# Editing a nanobody against an HNH endonuclease

An aspartate on a target loop, ringed by hydrogen bonds from the binder's CDR2, marked this site on the HNH endonuclease of Chlorogloea sp. CCALA 695. Every structure and outcome here came from computational prediction and assessment of the interface, not from measurement.

Target sequence: MTALNLQFRASRRGSGKCVVCKEDALKNRNVCKKHYVVDIAKASLGRADLQTVQILIEKFELNPFCIYTGEKLTLGINAHLDHILSRKNHPELKEDLDNVEWISEKANLAKNSMDKEEFIEFCKLIYSRF

Starting nanobody (VHH): QVQLVESGGGLVQAGGSLRLSCAASGRTFNIYYTGWFRQAPGKEREIVGAISWSGTNIYYADSVRGRVTISRDYAQNTVYLQMNSLKPEDTAVYYCAAAVNYRRGPGIPPDEYDYWGQGTQVTVSS

Co-folded model of the target and the binder:
Amino acid sequence: MTALNLQFRASRRGSGKCVVCKEDALKNRNVCKKHYVVDIAKASLGRADLQTVQILIEKFELNPFCIYTGEKLTLGINAHLDHILSRKNHPELKEDLDNVEWISEKANLAKNSMDKEEFIEFCKLIYSRF
Amino acid sequence: QVQLVESGGGLVQAGGSLRLSCAASGRTFNIYYTGWFRQAPGKEREIVGAISWSGTNIYYADSVRGRVTISRDYAQNTVYLQMNSLKPEDTAVYYCAAAVNYRRGPGIPPDEYDYWGQGTQVTVSS
């Protein structure tokens, strides 16, 4: 990153614009939707190629609701990317784009490192006691 | 809770091409795989090919490999089957199907698919 690029990013802070490009930033963030999903893809999948980012955005836009709780998801606020078969239990599937889905922050924190079916069965046990 | 509707079938001459569409509606967010199957009279239903929701995992049956392409349109919730160099033995009712459970790939047997369309007839004349 050149000194000009660093100065460009600095001058855009607080403008409501993405520090990487000229698009509108997400609420309470300094990056746009695209560059926010780039950061998520790097963190979750270890890669952020254009096709991966575009596919993740398309999946979000087709159904912006948590599959577990039904809550509406907003990128940059409560939307997390989660592995269906967890990275802990299935490290070989970490980069499989079909092994991820958007869920709420609350559901993600509760699920932790469980696989999807593991988490559902856990919730059924809890429900059955009350 | 998922409805699938095939379209694009019809009569075509041998060597011709045809594009089938599978439009999905309802609770489509759980679809992990969309498969194309076909069934000729007196034959068992067989897979033609399948695609994962991301489009990064695609399966083609050996009998059609090199002659078909599966693609998708996220905005229209539609999966396409492009068939080229059609032969009379490709004559069948073609079905699309959706699987709502994650597997390690899309080349799974028909009993692993949860929702099915009603089918579209493809007839290839000699």
């Amino acid at each position: 990153m050149t000194a000009l690029n660093l100065q460009f990013r600095a001058s855009r802070r607080g403008s409501g614009k993405c520090v990487v490009c000229k698009e509108d930033a997400l609420k309470n963030r300094n990056v746009c939707k695209k560059h926010y999903v780039v950061d998520i893809a790097k963190a979750s999948l270890g890669r952020a190629d254009l096709q991966t980012v575009q596919i993740l955005i398309e999946k979000f836009e087709l159904n912006p609701f948590c599959i577990y709780t039904g809550e509406k998801l907003t990128l940059g606020i409560n939307a997390h990317l989660d592995h269906i078969l967890s990275r802990k239990n299935h490290p070989e599937l970490k980069e499989d784009l079909d092994n991820v889905e958007w869920i709420s922050e609350k559901a993600n924190l509760a699920k932790n490192s469980m696989d999807k079916e593991e988490f559902i069965e856990f919730c059924k046990l809890i429900y059955s006691r009350f | 809770q998922v409805q699938l509707v095939e379209s694009g079938g019809g009569l075509v001459q041998a060597g011709g091409s045809l594009r089938l569409s599978c439009a999905a509606s309802g609770r489509t967010f759980n679809i992990y795989y969309t498969g194309w199957f076909r069934q000729a009279p007196g034959k068992e239903r067989e897979i033609v090919g399948a695609i994962s929701w991301s489009g990064t995992n695609i399966y083609y049956a050996d009998s059609v490999r090199g002659r078909v392409t599966i693609s998708r349109d996220y905005a229209q919730n539609t999966v396409y089957l492009q068939m080229n160099s059609l032969k009379p033995e490709d004559t069948a009712v073609y079905y699309c199907a959706a699987a709502v459970n994650y597997r390690r790939g899309p080349g799974i047997p028909p009993d692993e698919y949860d929702y099915w369309g009603q089918g579209t007839q493809v007839t290839v004349s000699s």

Numbering runs sequentially along each chain, without an antibody scheme. The aspartate was target Asp98, and its hydrogen-bonding partners were binder Ser52, Trp53, Ser54 and Asn57. Each round edited the parent sequence, the best design so far, and was compared with it.

## Round 1: R104K

Binder Arg104, in CDR3, formed a salt bridge with target Glu92. With lysine there, the design ranked higher and became the parent sequence. Lys104 rested against target Leu93, suggesting that its flexible hydrocarbon stem suited the nonpolar surface while preserving the positive charge.

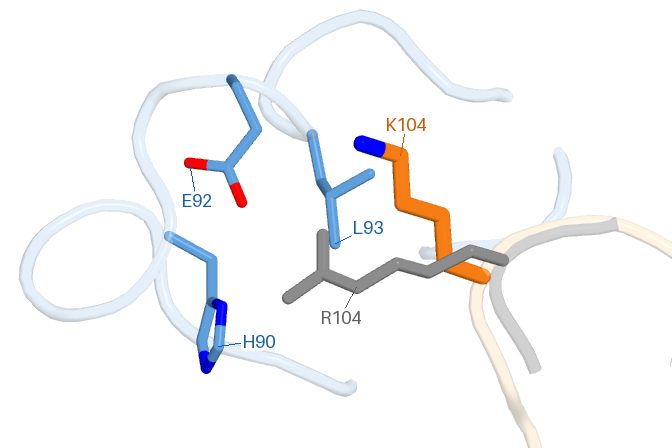
R104K, with the old side chain gray, the new one orange, and target His90, Glu92 and Leu93 blue. The close-ups each come from a single predicted structure, whose polar contacts are dashed; only those that persist from model to model count as bonds in the text.

## Round 2: T56E

In CDR2, binder Thr56 only grazed target Leu97 and Asp98. The glutamate variant ranked lower and was dropped. It could not be placed reliably on the target, so repulsion from Asp98 is only a plausible explanation.

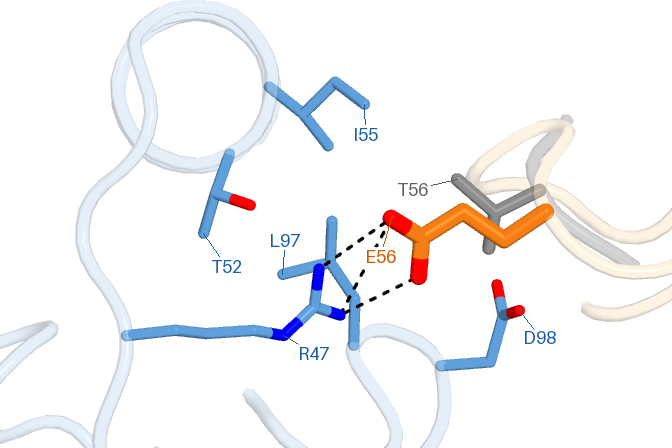
T56E near target Ile55, Leu97 and Asp98.

## Round 3: F29W

Binder Phe29, in CDR1, lay against target Asn63. Tryptophan left the ranking essentially unchanged, and the parent sequence stayed. The larger ring met the same residue and apparently added nothing useful.

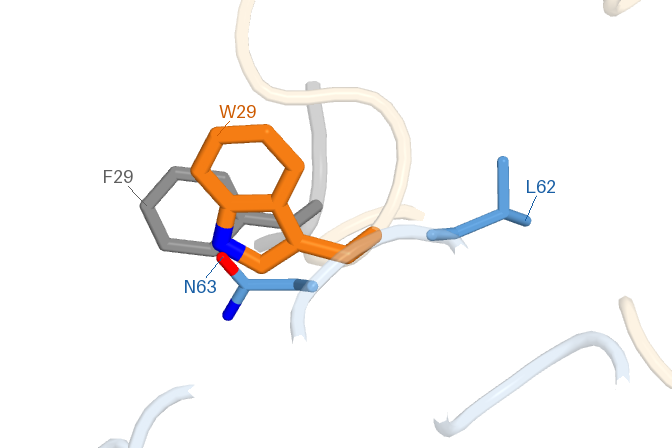
F29W beside target Leu62 and Asn63.

## Round 4: F29V, N57K, Y102F and I108P

Binder Phe29 touched target Asn63, and Asn57 hydrogen-bonded to target Asp96 and Asp98. In CDR3, Tyr102 sat against target Ile84, Leu85, Asp98 and Asn99 and hydrogen-bonded to Asp96, while binder Ile108 had no lasting contact.

The combination ranked higher, and all four edits were carried forward. Lys57 formed salt bridges with both aspartates, and Phe102 kept the ring's packing without the hydrogen bond. Val29 merely brushed Asn63, and Pro108 stayed uninvolved. Binder Asn30 and Thr56 gained hydrogen bonds to target Glu101 and Asp98, respectively. Matching the acidic loop with a positive charge may have helped, but no edit was tested alone.

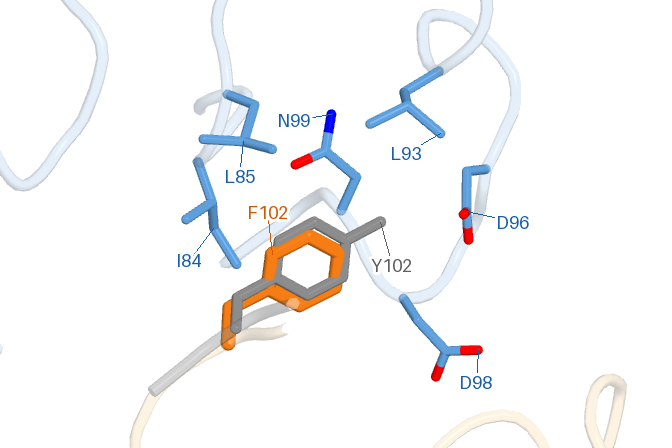
Y102F among target Ile84, Leu85, Asp96, Asp98 and Asn99.

## Round 5: Y32K, K57S, F102Y and K104R

Binder Tyr32, in CDR1, touched target Ile84 and hydrogen-bonded to Glu101 and Lys116. Binder Lys57 paired with the aspartates, Phe102 covered the patch around target Ile84, and Lys104 lay along target Leu85 and Leu93.

This set ranked far lower and was discarded. Lys32 formed a salt bridge with Glu101 but approached the like-charged target Lys59, and Ser57 lost both aspartates. Tyr102 and Arg104 regained their original polar partners, which seemingly could not compensate.

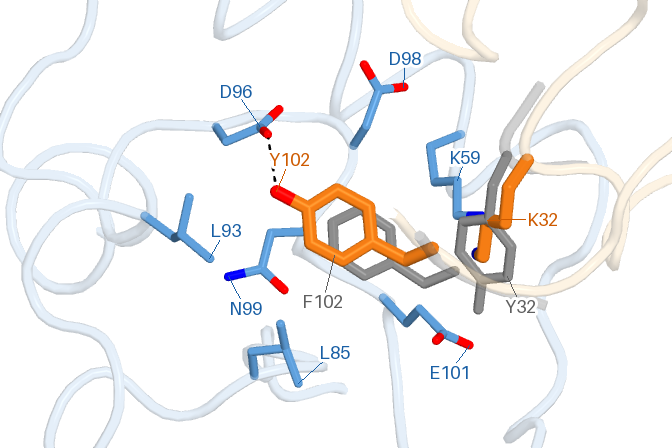
F102Y and Y32K with target Lys59, Leu85, Asp96 and Glu101.

## Round 6: Y32F, S52R, T56R and F102T

Binder Ser52 and Thr56 hydrogen-bonded to target Asp98, and Tyr32 to target Glu101 and Lys116, while Phe102 covered the Ile84 patch. The parent sequence stood, as the variant ranked far lower. No dependable pose emerged. The arginines may have crowded Asp98, or the lost ring at 102 may have mattered.

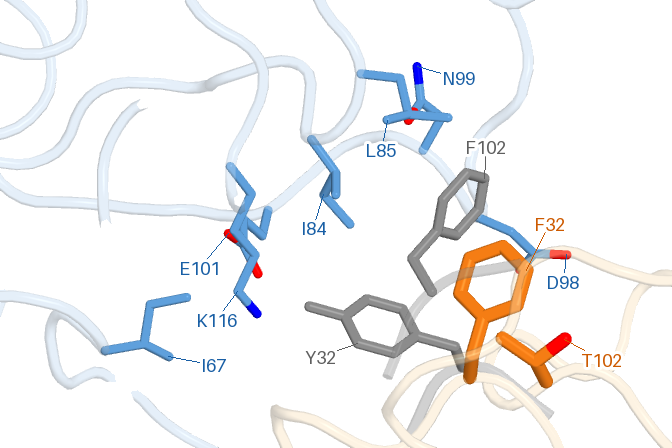
Y32F and F102T with target Ile84, Leu85, Glu101 and Lys116.

## Round 7: T28I, N30G, Y32N and K104L

Binder Thr28 and Asn30 hydrogen-bonded to target Asn63, and Asn30 and Tyr32 to target Glu101. Lys104 leaned on target Leu85 and Leu93.

Ranking far lower, these edits were left behind. Leu104 preserved the packing, but Ile28 and Gly30 had no stable contacts, and Asn32 only skimmed target Asp98. Losing CDR1's hydrogen bonds was a likely contributor.

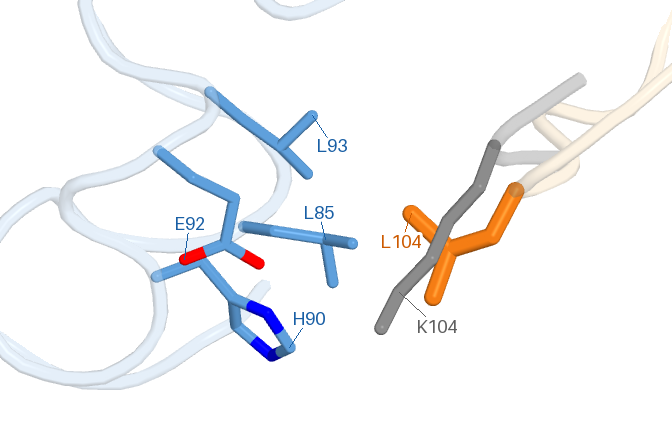
K104L beside target Leu85, His90, Glu92 and Leu93.

## Round 8: S52H

The hydroxyl of binder Ser52 hydrogen-bonded to target Asp98. Histidine alone sent the design far lower in rank, so serine stayed. The variant's placement was uncertain, but a ring probably did not fit where the small serine had reached the carboxylate.

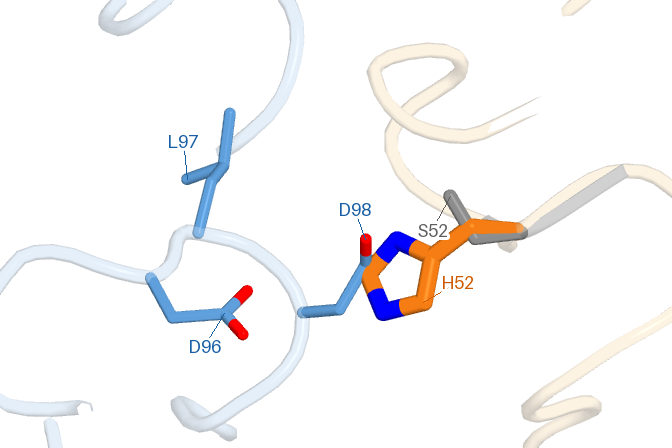
S52H laid onto the parent sequence's pose, near target Asp96, Leu97 and Asp98.

## Round 9: S54D

Binder Ser54 touched target Leu97 and held Asp98 through backbone and side-chain hydrogen bonds. Aspartate ranked far lower and was not kept. The prediction settled on no trustworthy pose. Replacing a hydrogen-bond donor with a negative charge beside Asp98 would be expected to turn attraction into repulsion.

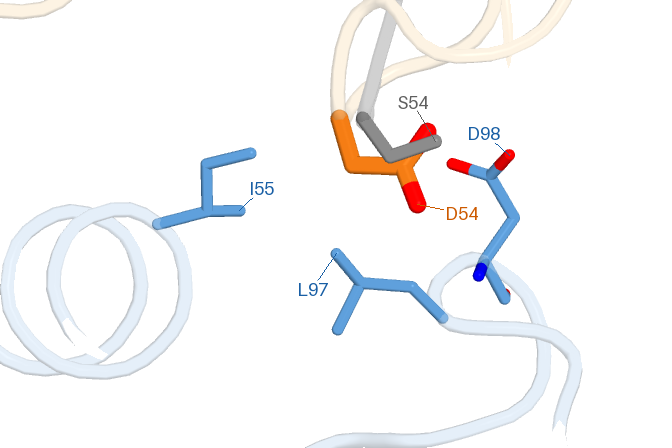
S54D laid onto the parent sequence's pose, near target Ile55, Leu97 and Asp98.

## Round 10: V29N, N30R, F102Q and K104Y

Binder Val29 grazed target Asn63, and Asn30 hydrogen-bonded to Asn63 and Glu101. Binder Phe102 and Lys104 together covered target Ile84, Leu85 and Leu93.

The result ranked far lower and was set aside. Asn29 hydrogen-bonded to the backbone of target Phe65, and Tyr104 to target His90. However, Arg30 found no steady partner, Gln102 lost target Asp98 and Asn99, and binder Tyr32 lost its bond to Glu101. These losses apparently outweighed the gains.

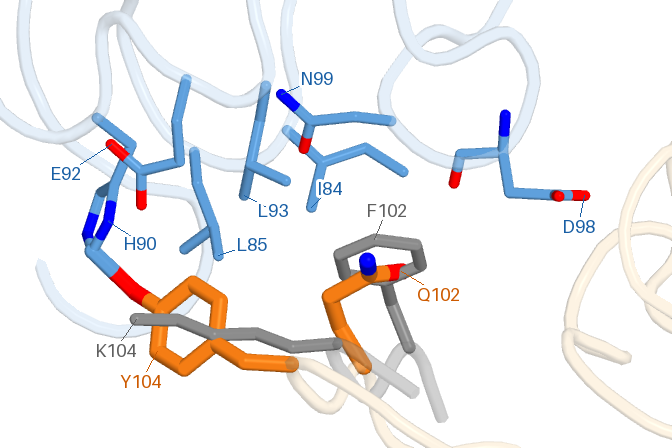
F102Q and K104Y with target Ile84, Leu85, His90 and Leu93.

## Round 11: N30S, S52F, S54N and F102L

Binder Asn30 bonded to target Asn63 and Glu101, while Ser52, Ser54 and Phe102 all met target Asp98. This variant ranked far below the parent sequence and did not replace it. The nanobody adopted a different pose, with Phe52 on target Ile84 and Asn54 at target Ile67 and Glu101. Ser30 made only faint contact, and Leu102 lost Ile84. Removing the serines may have released CDR2 from Asp98.

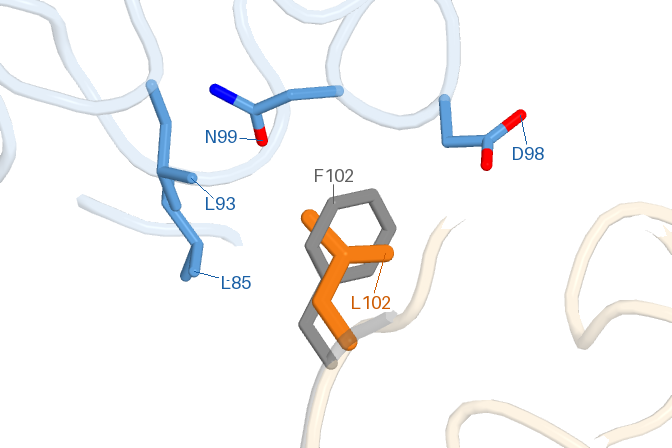
F102L near target Leu85, Asp98 and Asn99, with the old binder laid onto the new pose.

## Round 12: Y32W

Binder Tyr32 still touched target Ile84 and hydrogen-bonded to Glu101 and Lys116. Tryptophan ranked higher and entered the parent sequence. Trp32 traded those contacts for packing against target Asp98. Binder Phe102 also reached target Leu93, while Thr56 lost its bond to Asp98. A snugger fit around the loop may have been worth more than the lost hydrogen bonds.

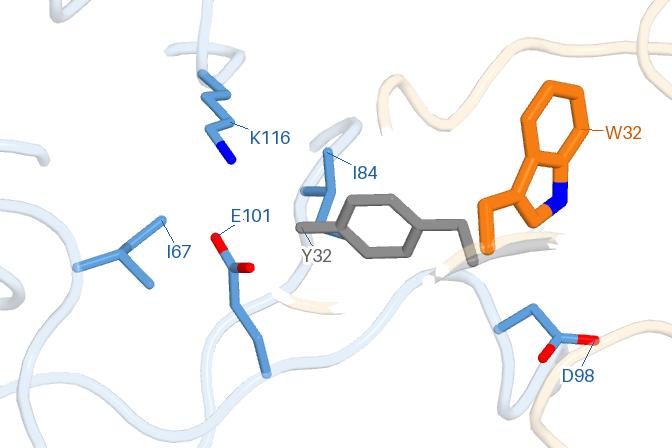
Y32W among target Ile84, Asp98, Glu101 and Lys116.

## Round 13: S52F

Binder Ser52 had retained its hydrogen bond to target Asp98. Phenylalanine ranked far lower, and the edit was rejected. Phe52 pressed against Asp98, binder Trp32 gained contact with target Ile84 and Glu101, and Phe102 lost target Leu93. Covering a carboxylate while removing its hydrogen-bond donor was probably costly.

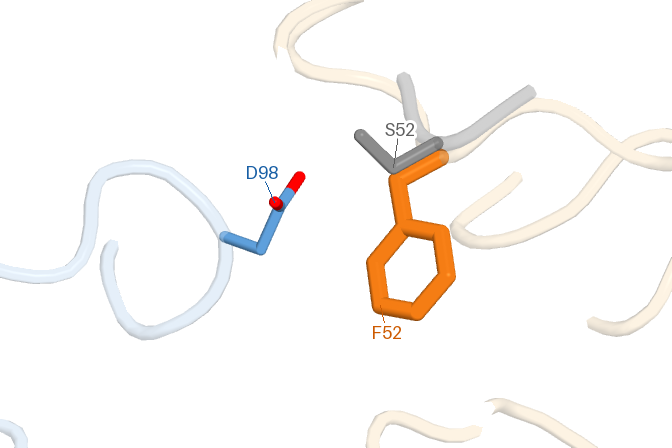
S52F beside target Asp98.

## Round 14: V29T

Binder Val29 made only glancing contact with target Asn63. The similarly shaped threonine ranked lower, so valine remained. Thr29 settled against Asn63, but binder Asn30 lost its hydrogen bond to target Glu101. That neighboring loss may explain the result.

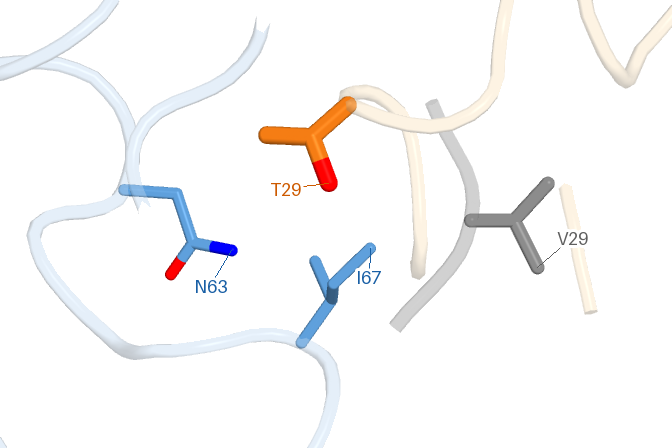
V29T near target Asn63 and Ile67, with the old binder laid onto the new pose.

## Round 15: T28I, N30Y, K57R and F102D

Binder Thr28 had a backbone hydrogen bond with target Asn63, and Asn30 bonded to target Glu101. Lys57 paired with target Asp96 and Asp98, which Phe102 also touched along with the nonpolar patch.

The design ranked far lower, leaving the parent sequence in place. Without a reliable pose, contacts could not explain the drop, although Asp102 would have brought a negative charge to a partly greasy, partly acidic surface.

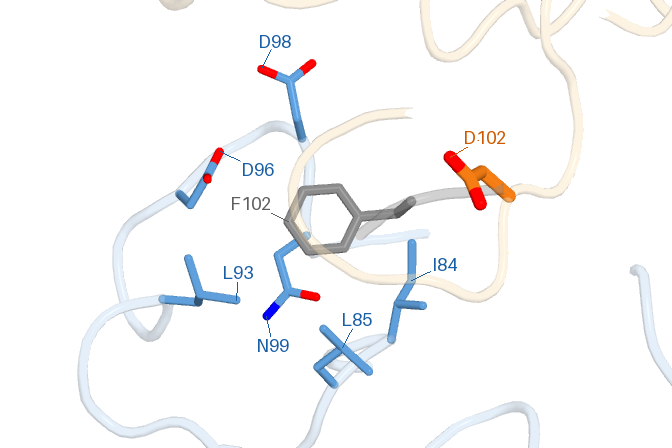
F102D among target Ile84, Leu85, Leu93, Asp96 and Asp98.

## What this target wants from a binder

The best design came from round 12 and carried F29V, Y32W, N57K, Y102F, R104K and I108P. It ranked far higher than the start, and its interface was predicted with moderate confidence.

Final sequence: QVQLVESGGGLVQAGGSLRLSCAASGRTVNIWYTGWFRQAPGKEREIVGAISWSGTKIYYADSVRGRVTISRDYAQNTVYLQMNSLKPEDTAVYYCAAAVNFRKGPGPPPDEYDYWGQGTQVTVSS

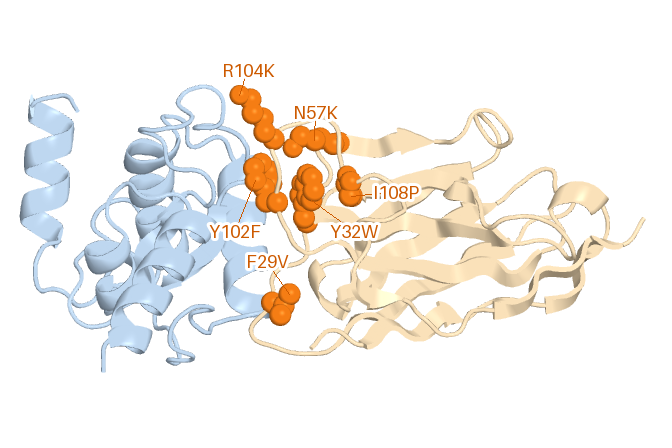
The final complex, with the target pale blue, the binder pale orange and side chains differing from the start as orange spheres.

The predictions favored a binder organized around target Asp98: small hydrogen-bond donors at binder positions 52 and 54, tryptophan at 32, and lysine at 57 reaching target Asp96 as well. They also favored phenylalanine at 102 over target Ile84, Leu85 and Leu93, although positions 57 and 102 were only ever edited alongside others. Lysine suited position 104, where it finally combined packing against Leu93 with a salt bridge to target Glu92.

Around this core, binder Asn30 bonded to target Glu101, and binder Trp53, Tyr74 and Asn77 rested on the target helix bearing Glu58, Lys59 and Leu62. The predictions disfavored bulky rings at 52, acidic side chains at 54 or 56, threonine in place of Val29, and combinations that stripped CDR1 of its contacts or removed the aromatic ring at 102.